Nanobody variants against an HD domain-containing protein

The binder covers a mostly helical surface of an HD domain-containing protein, where tryptophan and leucine side chains lie among glutamates, arginines and a lysine. All structures and outcomes here are computed by a model and have not been verified by experiment.

Target sequence: MSTNEVPRCGVDTVAEIARLFQLNGDSQYGGEDVSQLEHGLQAAWLAEQEEAGSELIAAALLHDIGHLLHHLPDDAPDNGIDDLHEQLAFEWLESRFPPEVLEPVRLHVQAKRYLCTAEDGYWESLSAPSKQSLELQGGPMSDQECEDYRANPHFKASLRLRRWDDLAKIDNLETPPIEHFLDYVQQVVVDCEPQS

Starting nanobody: QVQLVESGGGLVQPGGSLRLSCAASGFTIRDNTMSWVRQAPGEGFEWVSSIFRDGVRLDGDSAKGRFTTSRDDAKNTLYLQMSNLQPEDTGVYYCATGLFPSEGDDDYSWGQGTQVTVSS

In silico complex, binder last:
Amino acid sequence: MSTNEVPRCGVDTVAEIARLFQLNGDSQYGGEDVSQLEHGLQAAWLAEQEEAGSELIAAALLHDIGHLLHHLPDDAPDNGIDDLHEQLAFEWLESRFPPEVLEPVRLHVQAKRYLCTAEDGYWESLSAPSKQSLELQGGPMSDQECEDYRANPHFKASLRLRRWDDLAKIDNLETPPIEHFLDYVQQVVVDCEPQS
Amino acid sequence: QVQLVESGGGLVQPGGSLRLSCAASGFTIRDNTMSWVRQAPGEGFEWVSSIFRDGVRLDGDSAKGRFTTSRDDAKNTLYLQMSNLQPEDTGVYYCATGLFPSEGDDDYSWGQGTQVTVSS
């Protein structure tokens, strides 16, 4: 009876996030002048400025957590690495957060494909590695895929997250420290009690 | 009722300047993120710049160094000061609530736009 439960507690999750950013957050974000930590903080700051609520602020902070979970040695290049990072992020988030955090994060990857079809110039603005990655994800969305994506309950949230993600490479932007945003994470993490 | 009314557009020569205004009613611009967005003939919407509640500004690549977004809280009015205008800046300029107001999101309010034409 008492041996089949191991609850997850929100305090442990917040501590894990802080440790991941402390250990791995200094790595460079995608060839930009910001670190992974700075990128996450800027995305969360943009969400906060937009009064997006605790779920989307947490989603913005955590949207790239897969890169922090899968910190490979310098010379481990592979096109499959992006798929692994996304899968690790999804699995890590799914067990710790509600759909209101998880689904915007999952769908913001698809938002890129959507914008390539729906917004003139978006595809042309992508770097060559980004274009290659997008083709592996299925390429620009078809008209039917765009209709399906717009019908998703999390469409608006995921599109907002994509926009913050795209902006969150601002050189020398001051943001609050991670502790400020971890308060939002604490509000939305799956709070569990010991097996009752 | 939320309403945004842009003005100040017109015809200018390359290198010229314009100041666009956006008078807001039905809400307080100081309490909202405000953006300028433009649409060139036959093109999609391009984000130009935003100003956040705390006064921090973000400028799009086309605006950096040439355009300045500001607001007058007492007049509830947003401004775009444009300098060194070039033909590629021709288009309809809209003010809107929110960062990156988009076609797929009814939650943003848009003005009717003001035409800016830069031609030699």
């Amino acid at each position: 009876m008492s041996t089949n439960e191991v609850p997850r507690c929100g305090v442990d999750t917040v501590a894990e996030i802080a440790r991941l950013f402390q250990l791995n957050g200094d790595s460079q974000y995608g060839g930009e002048d910001v670190s992974q930590l700075e990128h996450g903080l800027q995305a969360a700051w943009l969400a906060e400025q937009e009064e997006a609520g605790s779920e989307l602020i947490a989603a913005a902070l955590l949207h790239d957590i897969g890169h922090l979970l899968h910190h490979l040695p310098d010379d481990a290049p592979d096109n499959g690495i992006d798929d692994l990072h996304e899968q690790l992020a999804f699995e890590w988030l799914e067990s710790r957060f509600p759909p209101e955090v998880l689904e915007p994060v999952r769908l913001h990857v698809q938002a890129k494909r959507y914008l390539c079809t729906a917004e003139d110039g978006y595809w042309e603005s992508l770097s060559a590695p980004s274009k290659q990655s997008l083709e592996l994800q299925g390429g620009p969305m078809s008209d039917q895929e765009c209709e399906d994506y717009r019908a998703n309950p999390h469409f608006k949230a995921s599109l907002r997250l994509r926009r913050w993600d795209d902006l969150a490479k601002i050189d020398n932007l001051e943001t609050p420290p991670i502790e400020h945003f971890l308060d939002y994470v604490q509000q939305v993490v799956v709070d569990c009690e010991p097996q009752s | 009722q939320v309403q945004l009314v842009e003005s100040g557009g017109g015809l200018v020569q390359p290198g010229g300047s314009l100041r666009l205004s956006c008078a807001a009613s039905g809400f307080t611009i100081r309490d909202n993120t405000m953006s300028w967005v433009r649409q060139a003939p036959g093109e999609g919407f391009e984000w130009v710049s935003s100003i956040f509640r705390d006064g921090v500004r973000l400028d799009g690549d086309s605006a950096k160094g040439r355009f300045t977004t500001s607001r007058d809280d007492a007049k509830n009015t947003l401004y775009l000061q444009m300098s060194n205008l070039q033909p590629e800046d021709t288009g309809v300029y809209y003010c809107a609530t929110g960062l990156f107001p988009s076609e797929g999101d009814d939650d943003y309010s848009w003005g009717q736009g003001t035409q800016v034409t830069v031609s030699s």

Residues are numbered sequentially along each chain, not by an antibody scheme. Every change is to the binder, and each variant is made from and compared with the incumbent, the best design so far.

The first variant is Asp107→Pro in CDR3, where the aspartate forms a salt bridge with the target's Lys156. The change is predicted to be neutral, and the incumbent stays. Proline makes no steady contact with the target, so this salt bridge appears dispensable.

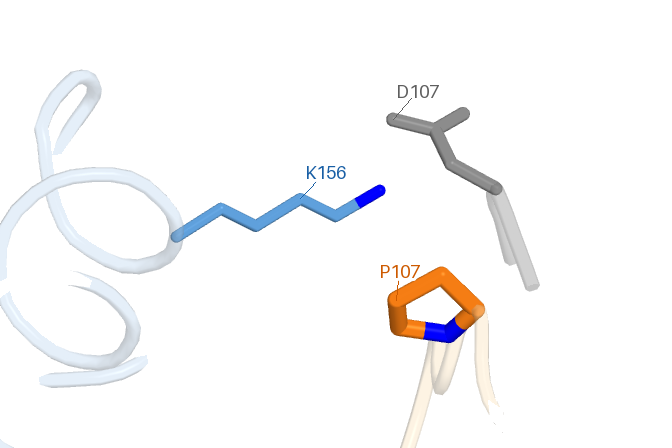
Asp107→Pro beside Lys156, with the old side chain gray, the new one orange and target residues blue, as in all the close-ups. Dashes in these pictures mark polar contacts in a single prediction; only those that persist from model to model count as bonds in the text.

In CDR1, Thr33→Ala replaces a residue that hydrogen-bonds to the target's Glu50 and rests against it. By the model, this variant is far less likely to bind, and it has no reliable placement on the target. Alanine lacks both the hydroxyl and the branched shape of threonine, and either loss could matter.

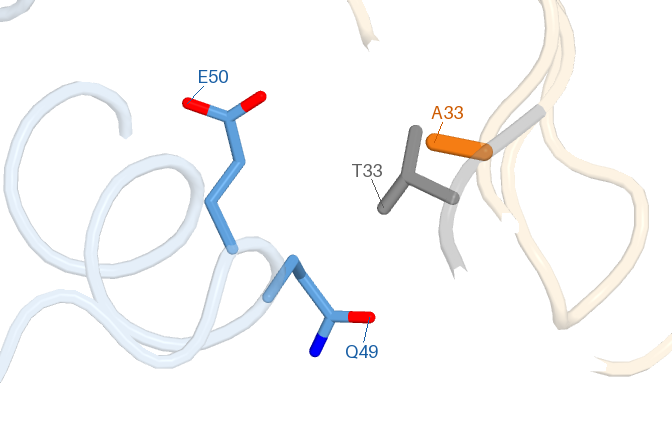
Thr33→Ala, with the target's Gln49 and Glu50.

Gly98→Tyr + Asp105→Ala alters CDR3 at a glycine that only grazes the target's Glu50 and an aspartate that lies against its Lys156. The pair is predicted to be strongly deleterious, leaving no convincing complex. The ring may not fit, or the acid may be missed beside the lysine; this variant cannot separate the two.

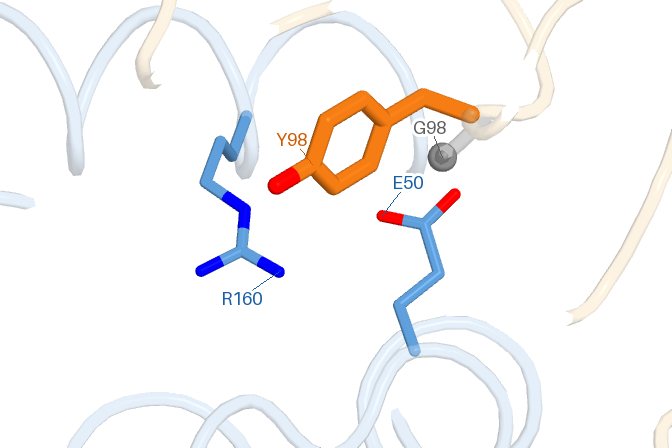
Gly98→Tyr, with the target's Glu50 and Arg160.

Val56→Phe + Leu58→Trp puts aromatic rings in CDR2, where the valine touches the target's Trp45 and the leucine its Ile170. Predicted binding becomes much less likely. The model cannot place the nanobody with confidence, perhaps because this greasy patch has too little room, although neither ring can be blamed individually.

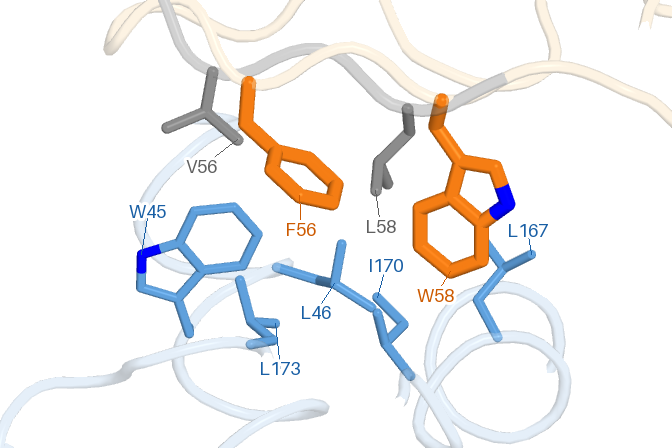
Val56→Phe + Leu58→Trp, with target residues including Trp45, Ile170 and Leu173.

Next is Leu99→Arg in CDR3. The leucine sits against the target's Glu50 and Leu167, and its backbone hydrogen-bonds to Glu50. The predicted effect is severely deleterious, with no dependable binding orientation. Although Glu50 offers an opposite charge, arginine probably suits neither the hydrophobic Leu167 nor the target's nearby arginines.

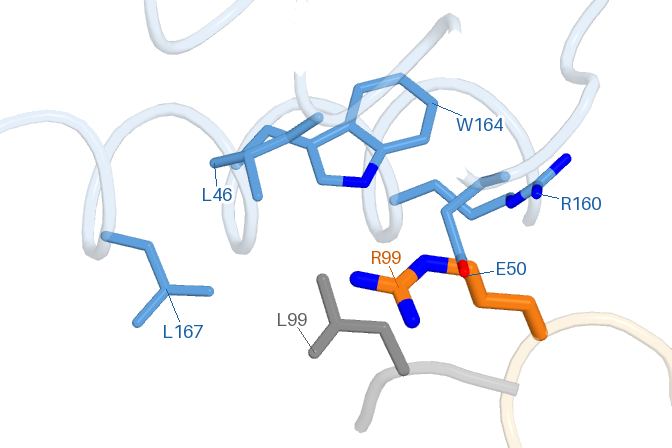
Leu99→Arg laid onto the earlier design's pose, with target residues including Glu50, Arg160 and Leu167.

Leu58→Ile + Leu99→Tyr revisits the leucine on the target's Ile170 and the one between its Glu50 and Leu167. Together the changes are predicted to be beneficial, and the variant becomes the incumbent. Ile58 reaches Leu167 as well as Ile170. Tyr99 keeps the backbone bond to Glu50 and lies against the target's Arg163, Trp164 and Leu167. Elsewhere, the binder's Arg53 and Asp54 gain backbone hydrogen bonds to the target's Gln49, while the binder's Phe100 leaves Leu167. An uncharged ring plausibly suits a site lined by arginine and tryptophan, but the credit belongs to the pair.

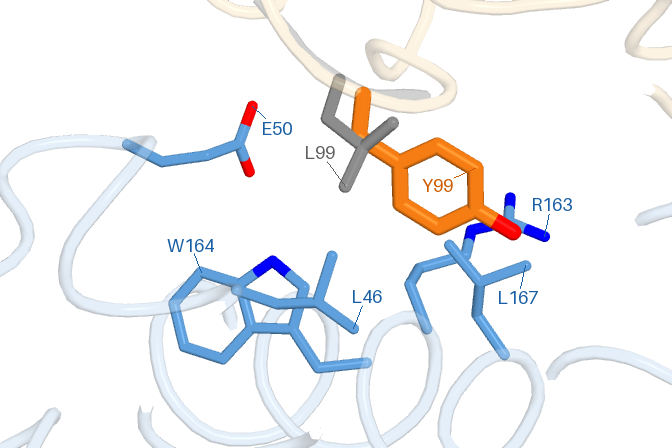
Leu99→Tyr, with target residues including Glu50, Arg163, Trp164 and Leu167.

Gly104→Ile adds a side chain at a CDR3 position that has no lasting contact with the target. The model finds this variant less likely to bind. Isoleucine does touch the target's Arg160, but the binder's Asp105 loses the salt bridge that it makes with Lys156 in the incumbent. A branched residue may bend the loop in a way that costs more than the new contact returns.

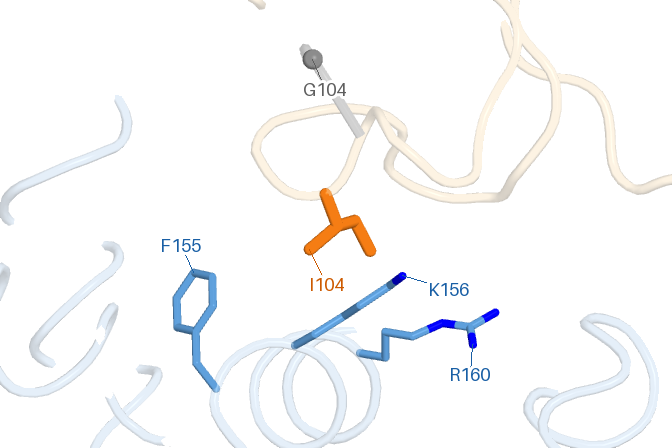
Gly104→Ile, with the old binder laid onto the new pose and the target's Phe155, Lys156 and Arg160.

The CDR2 change Phe52→Met replaces a ring that lies across the target's Trp45, Leu46 and Gln49. This is predicted to be highly deleterious, and no trustworthy complex emerges. Methionine is also hydrophobic, so the helix probably calls for the flat, rigid shape of the ring.

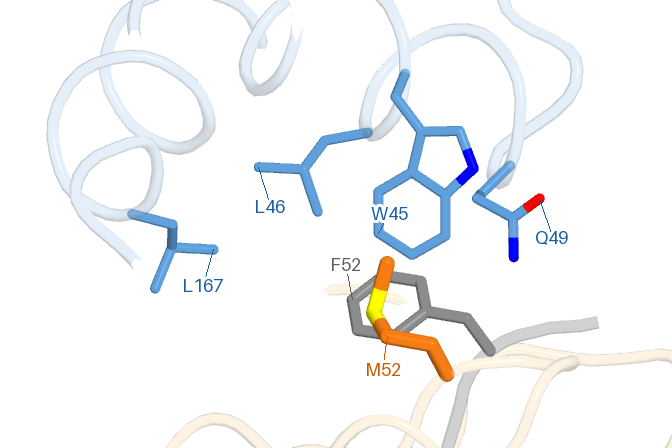
Phe52→Met, with the target's Trp45, Leu46, Gln49 and Leu167.

Gly98→His changes, on its own, the glycine that brushes the target's Glu50. Binding is far less likely by the model, which settles on no clear placement. With Asp105 intact this time, a ring at position 98 is enough to do the damage, presumably through crowding or by distorting the base of CDR3.

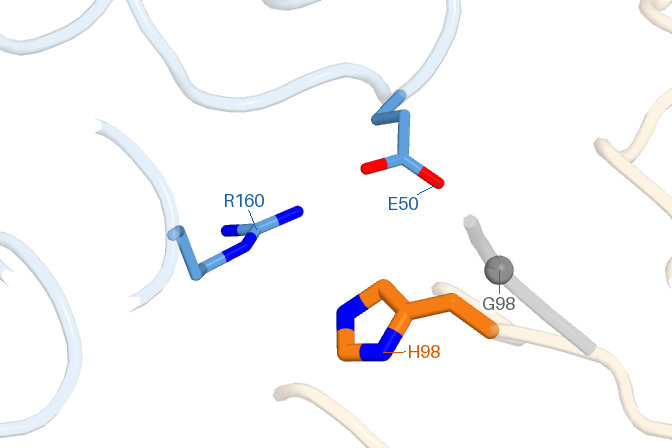
Gly98→His laid onto the earlier design's pose, with the target's Glu50 and Arg160.

Asp54→Glu lengthens a CDR2 residue whose backbone hydrogen-bonds to the target's Gln49. The prediction is neutral, so the change is not kept. Glutamate rests against Gln49 without that bond, and the binder's Phe52 gains contact with the target's Leu167. With the charge preserved, these small differences seem to cancel.

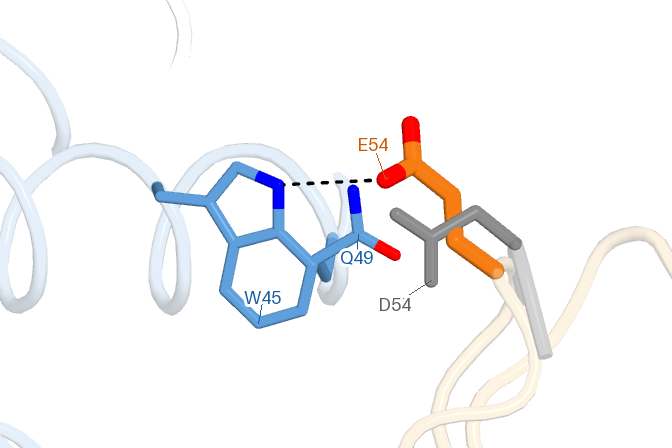
Asp54→Glu, with the target's Trp45 and Gln49.

Val56→Thr swaps a methyl for a hydroxyl in a residue that, in the incumbent, touches the target's Trp45 and Leu173. This variant is more likely to bind, by the model, and takes over as the incumbent. Threonine stays on Trp45 and gives up Leu173, while the binder's Asp54 settles against Gln49 and its Ile58 against Trp45. A small, more polar residue may let CDR2 sit closer, though no new hydrogen bond to the target explains the gain.

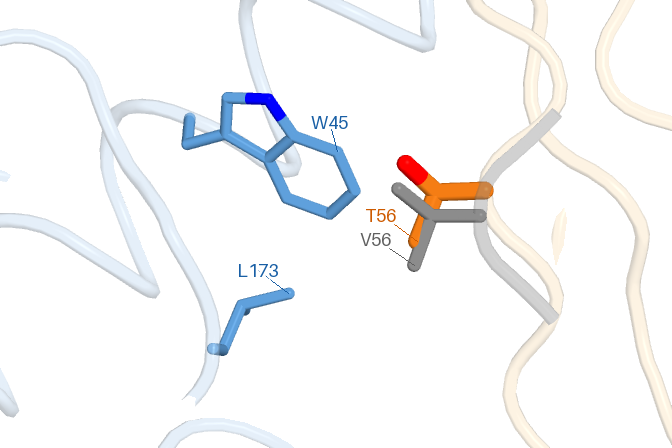
Val56→Thr, with the target's Trp45 and Leu173.

With Asp54→Leu, a hydrophobic side chain replaces the aspartate that now both touches the target's Gln49 and bonds to it through the backbone. A strongly deleterious effect is predicted, and the nanobody's position becomes uncertain. Since glutamate is tolerated even without the backbone bond, the site seems to need an acidic, or at least polar, residue.

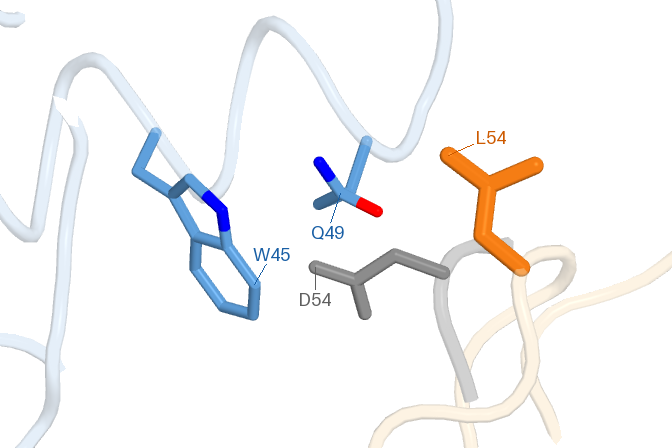
Asp54→Leu, with the target's Trp45 and Gln49.

Glu103→Pro falls in CDR3, at a residue with no steady target contact. It is predicted to be beneficial and is carried forward in the new incumbent. Proline makes no steady contact either, and the binder's Thr33 loses its hydrogen bond to the target's Glu50, so the contacts do not explain the result. Proline may stiffen the loop in a useful shape, or removing the charge may help.

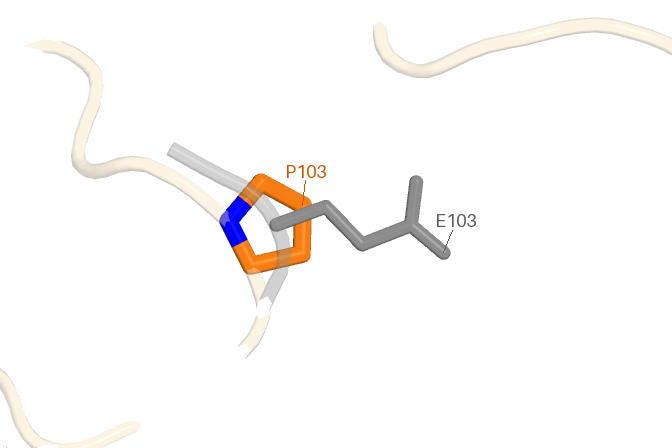
Glu103→Pro, with no target residue close enough to be drawn.

Gly98→Leu tries an aliphatic side chain at the glycine skimming the target's Glu50. The model makes this variant much less likely to bind. Leucine presses on Glu50 and the nanobody shifts: its Pro101 backbone bonds to the target's Arg163 and its Pro103 meets Glu119, while Arg53 and Asp54 lose their backbone bonds to Gln49. As with the rings, there appears to be no room for a bulky side chain.

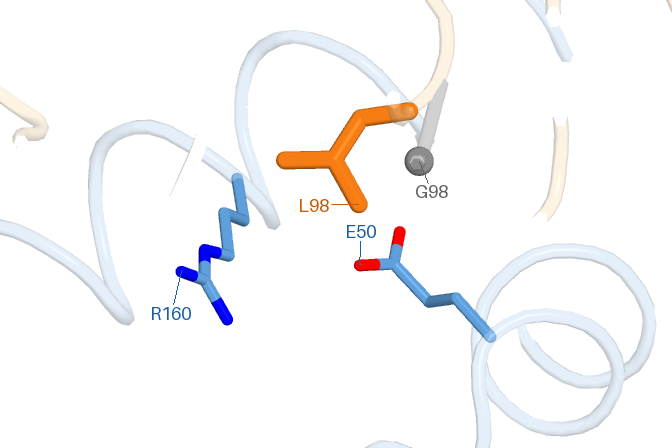
Gly98→Leu, with the target's Glu50 and Arg160.

Thr33→Tyr enlarges a residue that by now only lightly touches the target's Gln49 and Glu50. The change is predicted to be very deleterious. Tyrosine lies on Glu50 and the binder moves, bringing its Ser102 to the target's Arg163 and its Pro103 to Tyr114 and Ala118. The backbone bonds from Arg53 and Asp54 to Gln49 are again lost. Because alanine also fares badly, and the incumbent manages without the Thr33 hydrogen bond, threonine's size and shape may be what counts.

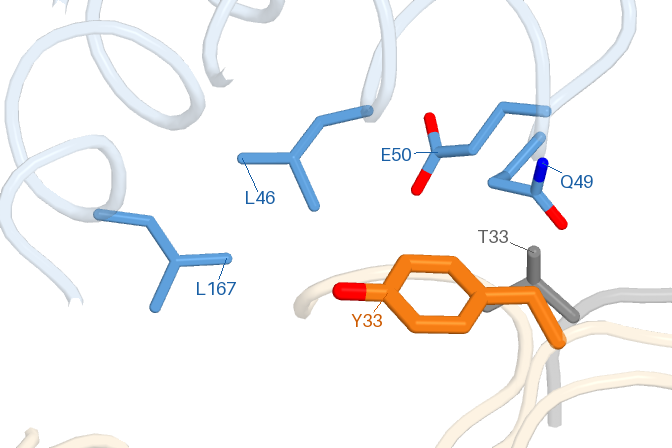
Thr33→Tyr, with the target's Leu46, Gln49, Glu50 and Leu167.

Phe100→Leu removes a CDR3 ring that rests on the target's Glu119 and Arg163. By the model, binding is less likely. Leucine keeps only the Arg163 contact, and the binder's Tyr108 loses a hydrogen bond to the target's Arg160. The broader ring probably spans this site better and helps hold the rest of the loop in place.

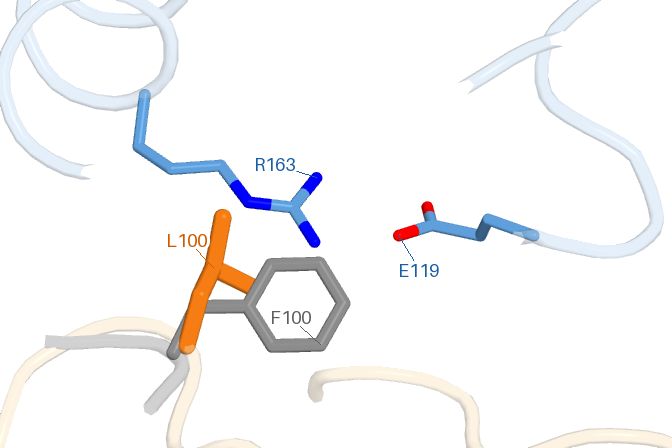
Phe100→Leu, with the target's Glu119 and Arg163.

The best design overall carries Val56→Thr + Leu58→Ile + Leu99→Tyr + Glu103→Pro. It is predicted to be far more likely to bind than the starting nanobody, and the model is confident of its interface.

Final nanobody: QVQLVESGGGLVQPGGSLRLSCAASGFTIRDNTMSWVRQAPGEGFEWVSSIFRDGTRIDGDSAKGRFTTSRDDAKNTLYLQMSNLQPEDTGVYYCATGYFPSPGDDDYSWGQGTQVTVSS

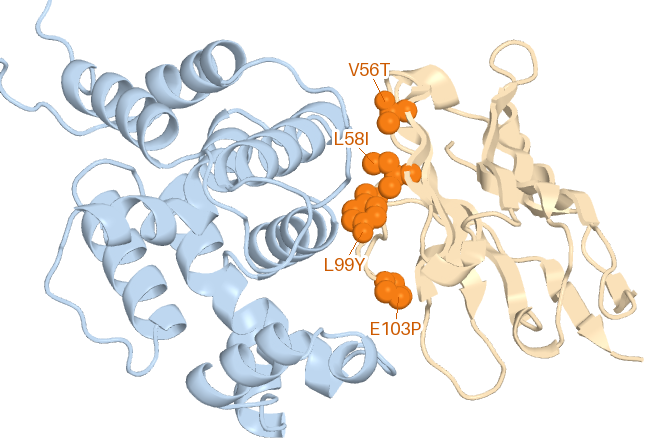
The whole final complex, with the target pale blue, the binder pale orange and the side chains that differ from the start as orange spheres.

On this target, the predictions favor a ring at binder position 52 across Trp45, Leu46 and Gln49, with compact side chains beside it: Thr56 on Trp45, and Ile58 on Leu167 and Ile170. They also favor an acid at position 54, next to the target's Gln49, and aromatic residues at 99 and 100 against its Arg163, with Tyr99 reaching Leu167 and bonding to Glu50 through the backbone. Proline is preferred to glutamate at 103, away from the target.

Other modelled contacts complete the interface, though no variant tests them alone. The binder's Arg53 pairs with the target's Glu51, Asp105 and Asp106 with Lys156, and Tyr108 with Arg160. In the framework, Trp47 covers the target's Leu167 and the Gly44 backbone bonds to its Asp120, although the binder's Glu43 brings a like charge close to that aspartate.

The predictions argue against bulk at the binder's Gly98 and Gly104, alanine or tyrosine in place of Thr33, large rings at 56 and 58 together, arginine at 99, leucine at 54, and giving up the rings at 52 or 100. A new contact is a poor trade in these models when it disturbs the existing ties to the target's Gln49 or Lys156.